Designing a nanobody against a pyridoxamine 5'-phosphate oxidase domain

A surface rich in asparagine, glutamine and charged side chains is already well served by water. A binder has to replace the hydrogen bonds it displaces while covering whatever nonpolar surface is available. That was the problem posed by this site, formed mostly of strands and loops, on the pyridoxamine 5'-phosphate oxidase N-terminal domain-containing protein of an Acidimicrobiales bacterium. All structures and binding effects here were computed, and none was measured experimentally.

Target sequence: MTLADERYVALTTFKKDGTPKPVPVWPVDAGDGRVGFITSSHTWKVKRMLNNANVQLQPSNARGQVKDGTEPVAGTAKVVNGATFEAMNKKVKKKYGYQLKIINFMHGIPGAKTGHANDRAVIITLDNG

Starting nanobody: QVQLVESGGGLVRTGGSLRLSCAASGSGSKIAFAKWYRQAPGLQREWIATIWHDGKTNYASSVEGRFTGSRENEETVYLYLNNLEPEDTAVYYCEVTTRRGFRTYWGQGTQVTVSS

Residues are numbered sequentially along each chain, without an antibody numbering scheme. Each mutant was built on the incumbent, the best design so far, and compared with it. The first incumbent was the starting nanobody, which had no reliable modelled pose on the target.

The first mutant combined Phe33 to Tyr in CDR1 with Trp52 to Leu and Asp54 to Gly in CDR2, and was predicted to impair binding. It added a hydroxyl, shrank a large aromatic side chain and removed a charge. Neither parent nor mutant docked convincingly, so contacts could not explain the difference.

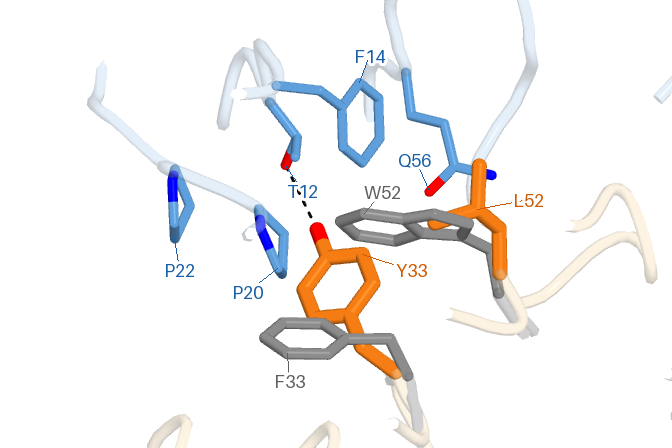
Nanobody Trp52 to Leu and Phe33 to Tyr near target Phe14, Pro20 and Pro22, with old side chains in gray, new ones in orange and target residues in blue. Here and below, any dashes link polar atoms that lie close in one sampled model; the discussion ignores those that don't recur across predictions.

Ser29 to Ala in CDR1, together with Trp52 to Leu and Asp54 to Gly, was disfavored by the calculation. Again there was no trustworthy pose. The CDR2 pair shared with the previous mutant was a reasonable suspect, but it was never tested by itself.

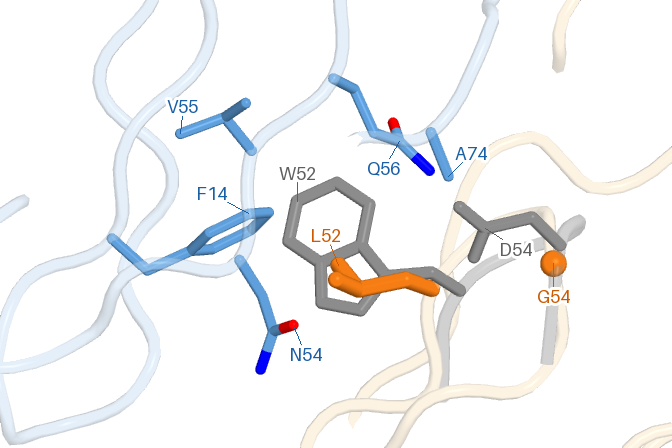
Nanobody Trp52 to Leu and Asp54 to Gly near target Phe14, Asn54 and Gln56.

Phe33 to Ser with Phe102 to Ile in CDR3 was predicted to be deleterious. One aromatic ring gave way to a small polar group and the other to a branched hydrocarbon. The placement stayed uncertain, leaving no structural explanation, and the starting design was retained.

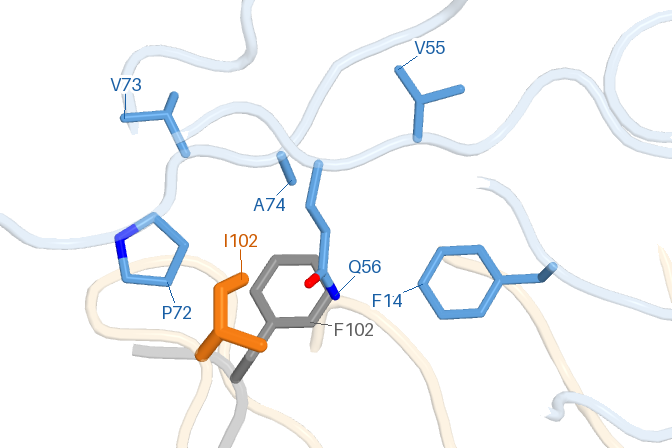
Nanobody Phe102 to Ile near target Phe14, Gln56 and Pro72 through Ala74.

Phe33 to Met with Lys56 to Leu in CDR2 was predicted to improve binding greatly. A well-defined pose appeared, with Met33 resting against target Gly18 and Leu56 against target Asn52. Glycine leaves its backbone exposed, and flexible methionine may have fitted over it better than a rigid ring. Leucine could cover the asparagine without bringing a charge into the interface. The two effects could not be separated, and both replacements entered the new incumbent.

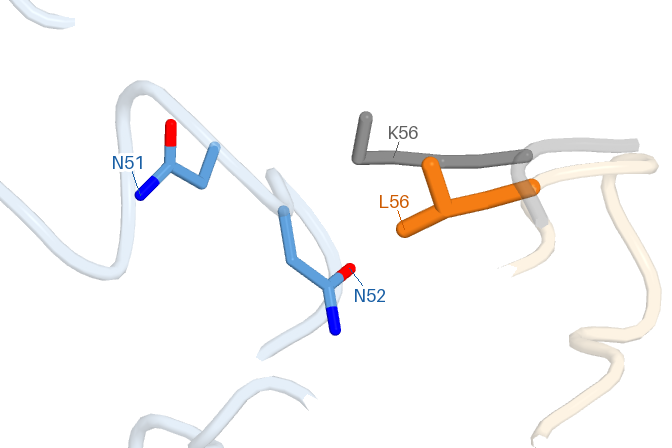
Nanobody Lys56 to Leu beside target Asn51 and Asn52.

The calculation strongly disfavored Lys35 to Asn in CDR1 combined with Phe102 to Leu. In the incumbent, Lys35 had donated a hydrogen bond to the backbone of target Asp17, while Phe102 lay against target Gln56, Pro72 and Ala74. The mutant no longer had a dependable pose. Asparagine may have been too short to reach that backbone, or leucine may have fitted the patch poorly.

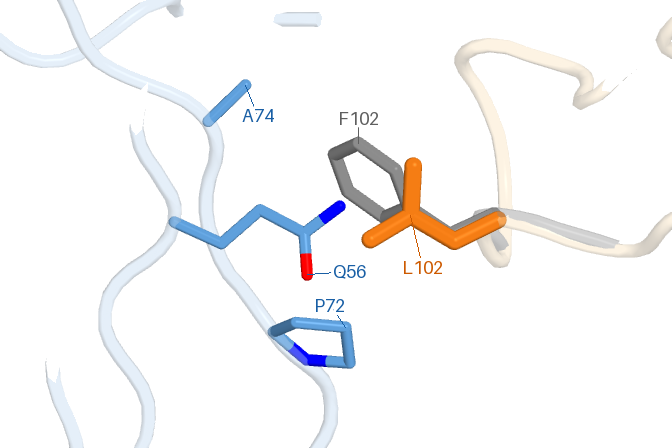
Nanobody Phe102 to Leu beside target Gln56, Pro72 and Ala74.

Thr50 to Pro and Asp54 to Gly, both in CDR2, were together predicted to be severely deleterious. Thr50 had hydrogen bonded to the backbone of target Lys16, and nanobody Asp54 to target Asn54. Neither new residue had a side chain capable of hydrogen bonding, and proline could also have distorted the nanobody backbone. Either might account for the disappearance of a clear binding mode.

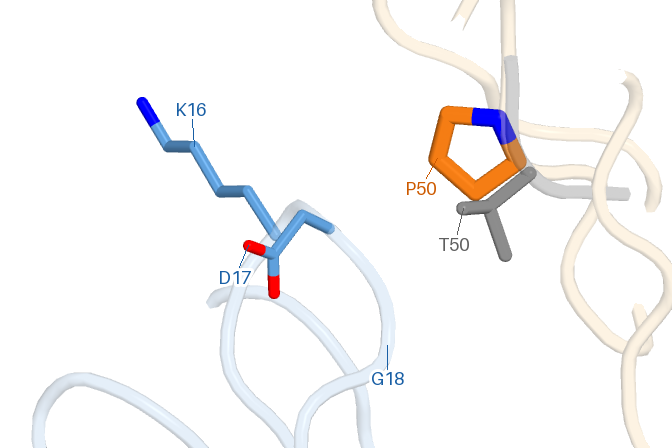
Nanobody Thr50 to Pro beside target Lys16, Asp17 and Gly18.

Met33 to Tyr with Asn58 to Phe in CDR2 was predicted to impair binding sharply. Met33 had covered target Gly18 and Asn58 had leaned on target Lys16, but with rings at both positions the docking became unreliable. The result was consistent with aromatic bulk being awkward at position 33, although Phe58 could have been responsible too.

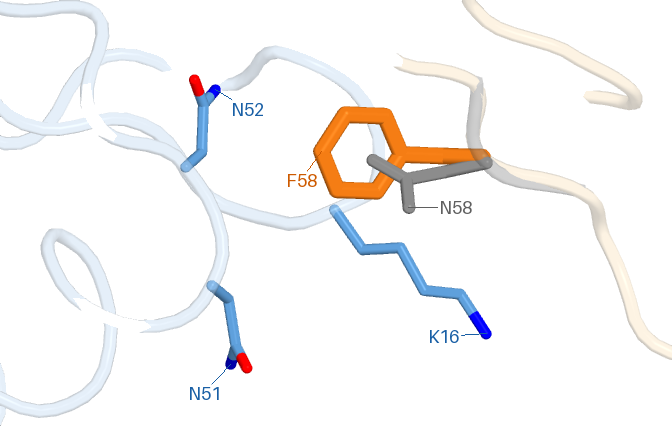
Nanobody Asn58 to Phe near target Lys16, Asn51 and Asn52.

A mutant carrying Trp52 to Leu, His53 to Arg in CDR2 and Gly101 to Asn in CDR3 was heavily disfavored by the calculation. Trp52 had lain against target Phe14 and Asn54, His53 had hydrogen bonded to that same asparagine, and Gly101 had only grazed target Glu71. No credible pose remained. Leucine offered less surface than the indole ring, and arginine would have put its donors farther out than histidine, so the CDR2 replacements were the likelier causes.

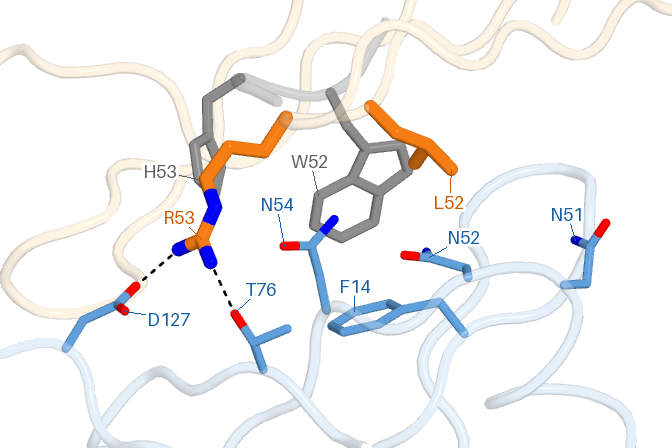
Nanobody Trp52 to Leu and His53 to Arg near target Phe14, Asn52, Asn54 and Asp127.

Gly101 to Ala alone was predicted to be neutral. The glycine's faint contact with target Glu71 gave way to no consistent contact at all, suggesting a peripheral position with room for a methyl group. The incumbent kept its glycine.

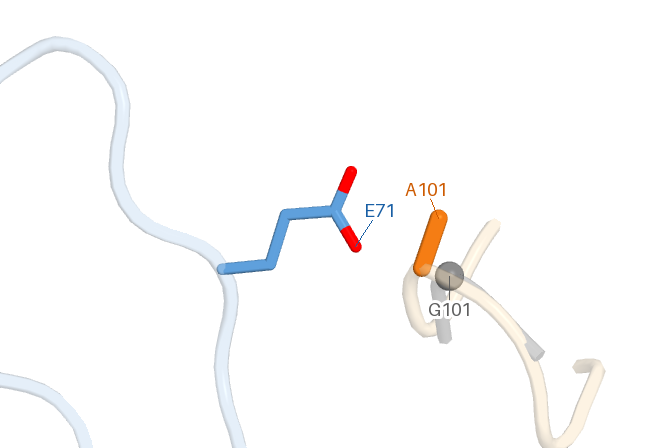
Nanobody Gly101 to Ala near target Glu71.

Thr50 to Tyr, Asp54 to Trp and Phe102 to Val were jointly predicted to be highly deleterious. Large rings replaced the short polar side chains that had hydrogen bonded to the target's Lys16 backbone and Asn54, while valine offered less surface to target Gln56, Pro72 and Ala74. The pose became uncertain, plausibly through crowding in CDR2, underfilling at CDR3 or both.

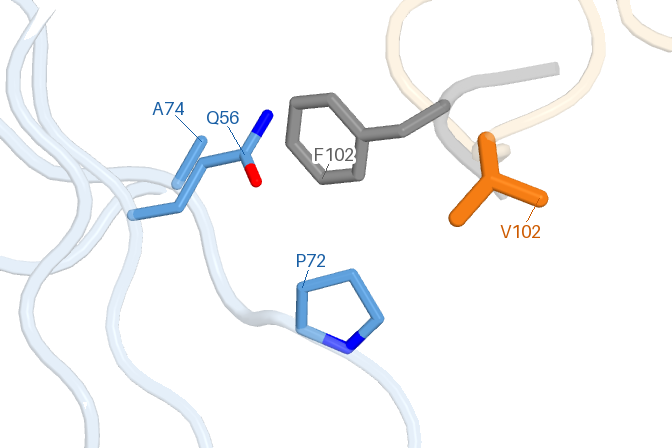
Nanobody Phe102 to Val beside target Gln56, Pro72 and Ala74.

Asn58 to Tyr, with Gly101 to Ala and Arg103 to Tyr in CDR3, was predicted to be beneficial. Tyr58 kept the contact with target Lys16 and added a hydrogen bond to the backbone of target Asn51. Tyrosine suits such a spot because its ring can lie along a lysine's hydrocarbon chain while its hydroxyl reaches a polar partner. Ala101 brushed target Glu71 and Pro72, and Tyr103 lightly touched Glu71, where arginine had made no lasting contact. Since Ala101 alone had been neutral, the tyrosines were the more probable contributors, though neither was isolated. All three replacements were carried forward.

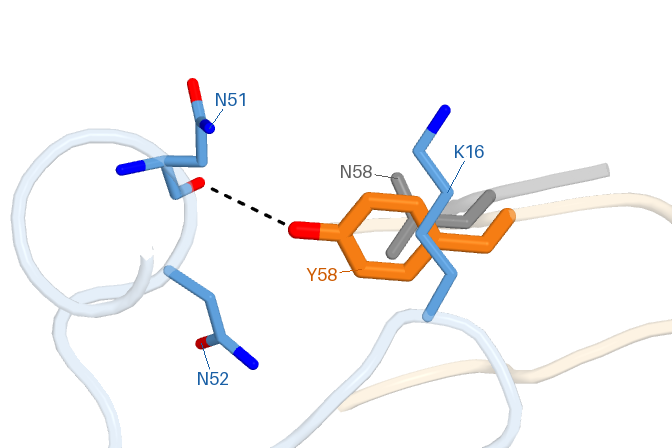
Nanobody Asn58 to Tyr near target Lys16, Asn51 and Asn52.

The combination of His53 to Leu, Tyr58 to Leu and Ala101 to Phe was predicted to impair binding substantially. The leucines could not reproduce the hydrogen bonds from His53 to target Asn54 or from Tyr58 to the target Asn51 backbone. Phenylalanine also added bulk where alanine had just skimmed target Glu71 and Pro72. Without a reliable pose, these possible causes could not be distinguished.

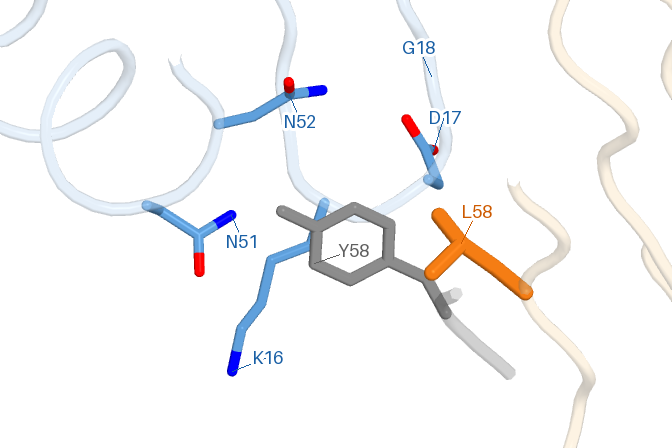
Nanobody Tyr58 to Leu near target Lys16, Asp17, Asn51 and Asn52.

Thr50 to Val, Phe102 to Tyr and Tyr103 to Arg were strongly disfavored by the calculation, and the mutant failed to settle into a clear pose. Valine has nearly the shape of threonine but lacks the hydroxyl that probably made its bond to the target Lys16 backbone. Phe102, which in this incumbent contacted target Phe14, Gln56 and Ala74, gained a hydroxyl that may have been hard to accommodate there. Restoring Arg103 removed only a marginal contact with target Glu71.

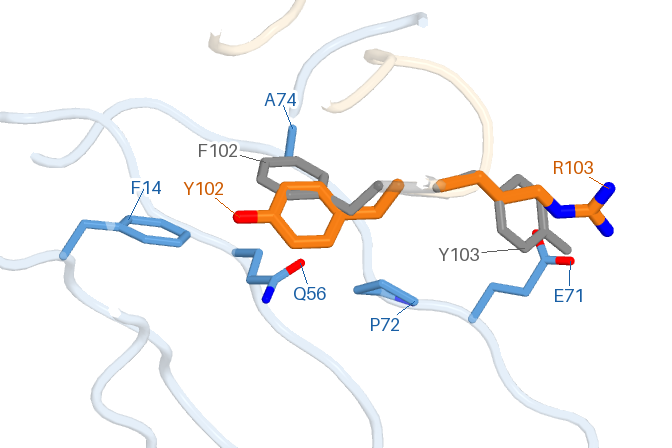
Nanobody Phe102 to Tyr and Tyr103 to Arg near target Phe14, Gln56, Glu71 and Ala74.

Phe102 to Ile on its own was predicted to improve binding, and it became part of the incumbent. Isoleucine gave up target Phe14, kept Gln56 and Ala74, and picked up Pro72 and Val73. Its branched shape apparently suited this stretch better than a flat ring, even though nanobody Lys35 lost its hydrogen bond to the target Asp17 backbone. The same replacement had been disfavored alongside Ser33 in the starting design, so its value evidently depended on the rest of the sequence.

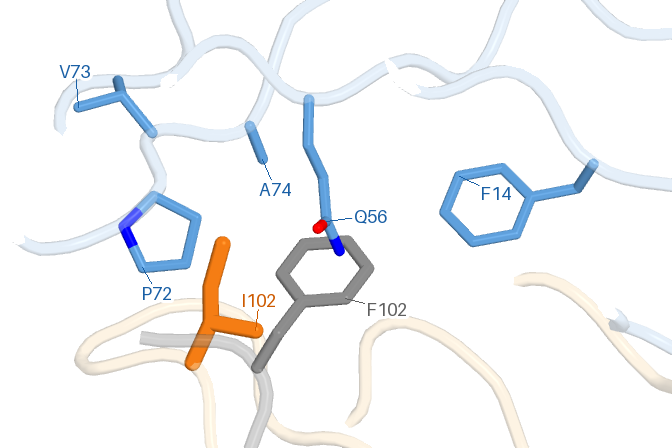
Nanobody Phe102 to Ile among target Phe14, Gln56, Pro72, Val73 and Ala74.

Leu56 to Gly with Ile102 to Arg was predicted to be deleterious. The nanobody adopted a different pose, in which position 56 left target Asn52 and only grazed target Lys78. Arg102 lay against target Phe14 and Gly18 and hydrogen bonded through its backbone to target Asn52, abandoning the patch from Gln56 to Ala74 that isoleucine had covered. These new contacts seemingly did not make up for the loss of two hydrophobic side chains, and the incumbent stood.

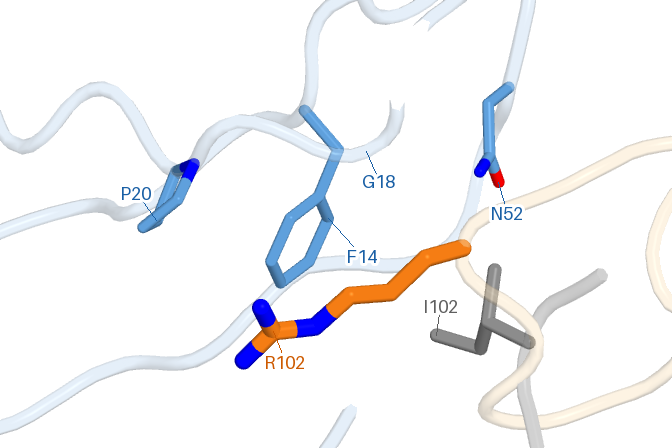
Nanobody Ile102 to Arg near target Phe14, Gly18, Pro20 and Asn52.

The best design overall carried Met33, Leu56, Tyr58, Ala101, Ile102 and Tyr103. It had a confidently modelled interface and was predicted to bind far better than the starting nanobody.

Final nanobody: QVQLVESGGGLVRTGGSLRLSCAASGSGSKIAMAKWYRQAPGLQREWIATIWHDGLTYYASSVEGRFTGSRENEETVYLYLNNLEPEDTAVYYCEVTTRRAIYTYWGQGTQVTVSS

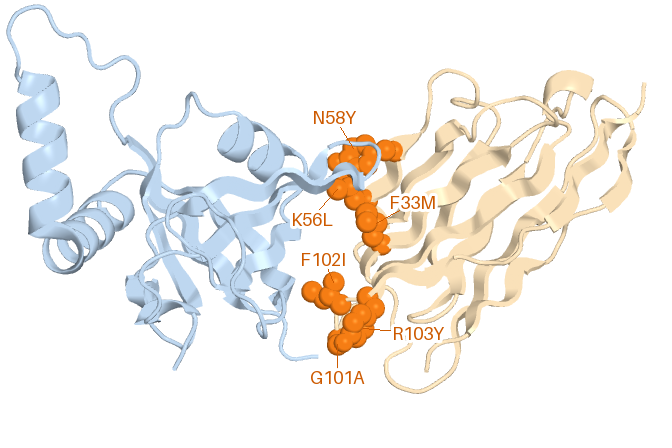
The whole final complex, with the target in pale blue, the nanobody in pale orange and side chains that differ from the start as orange spheres.

The predictions favored a CDR2 that mixed close packing with well-placed polar groups. Thr50 hydrogen bonded to the target Lys16 backbone, His53 and Asp54 both bonded to target Asn54, and the broad ring of Trp52 covered target Phe14 and Asn54. Nonpolar Leu56 lay on target Asn52, and aromatic Tyr58 on target Lys16. Framework Trp47, never varied, also contacted target Lys16 and Asp17. Met33 belonged to the step that first defined the pose, but neither its Gly18 contact nor the Tyr58 bond to Asn51 was among the final design's main interactions.

In CDR3, the calculations favored a branched hydrophobic isoleucine at position 102 against target Gln56, Pro72, Val73 and Ala74, the only improvement traced to a single replacement. Arg99 formed a salt bridge with target Asp127 and Arg100 lay against target Asn128, though neither was tested, and position 101 accepted glycine or alanine. The predictions disfavored mutants that replaced Thr50, Trp52, His53 or Asp54, put tyrosine or serine at position 33, or placed a polar or charged side chain at 102. Each of those carried several replacements, so they marked changes to approach with caution without establishing any single one as the cause.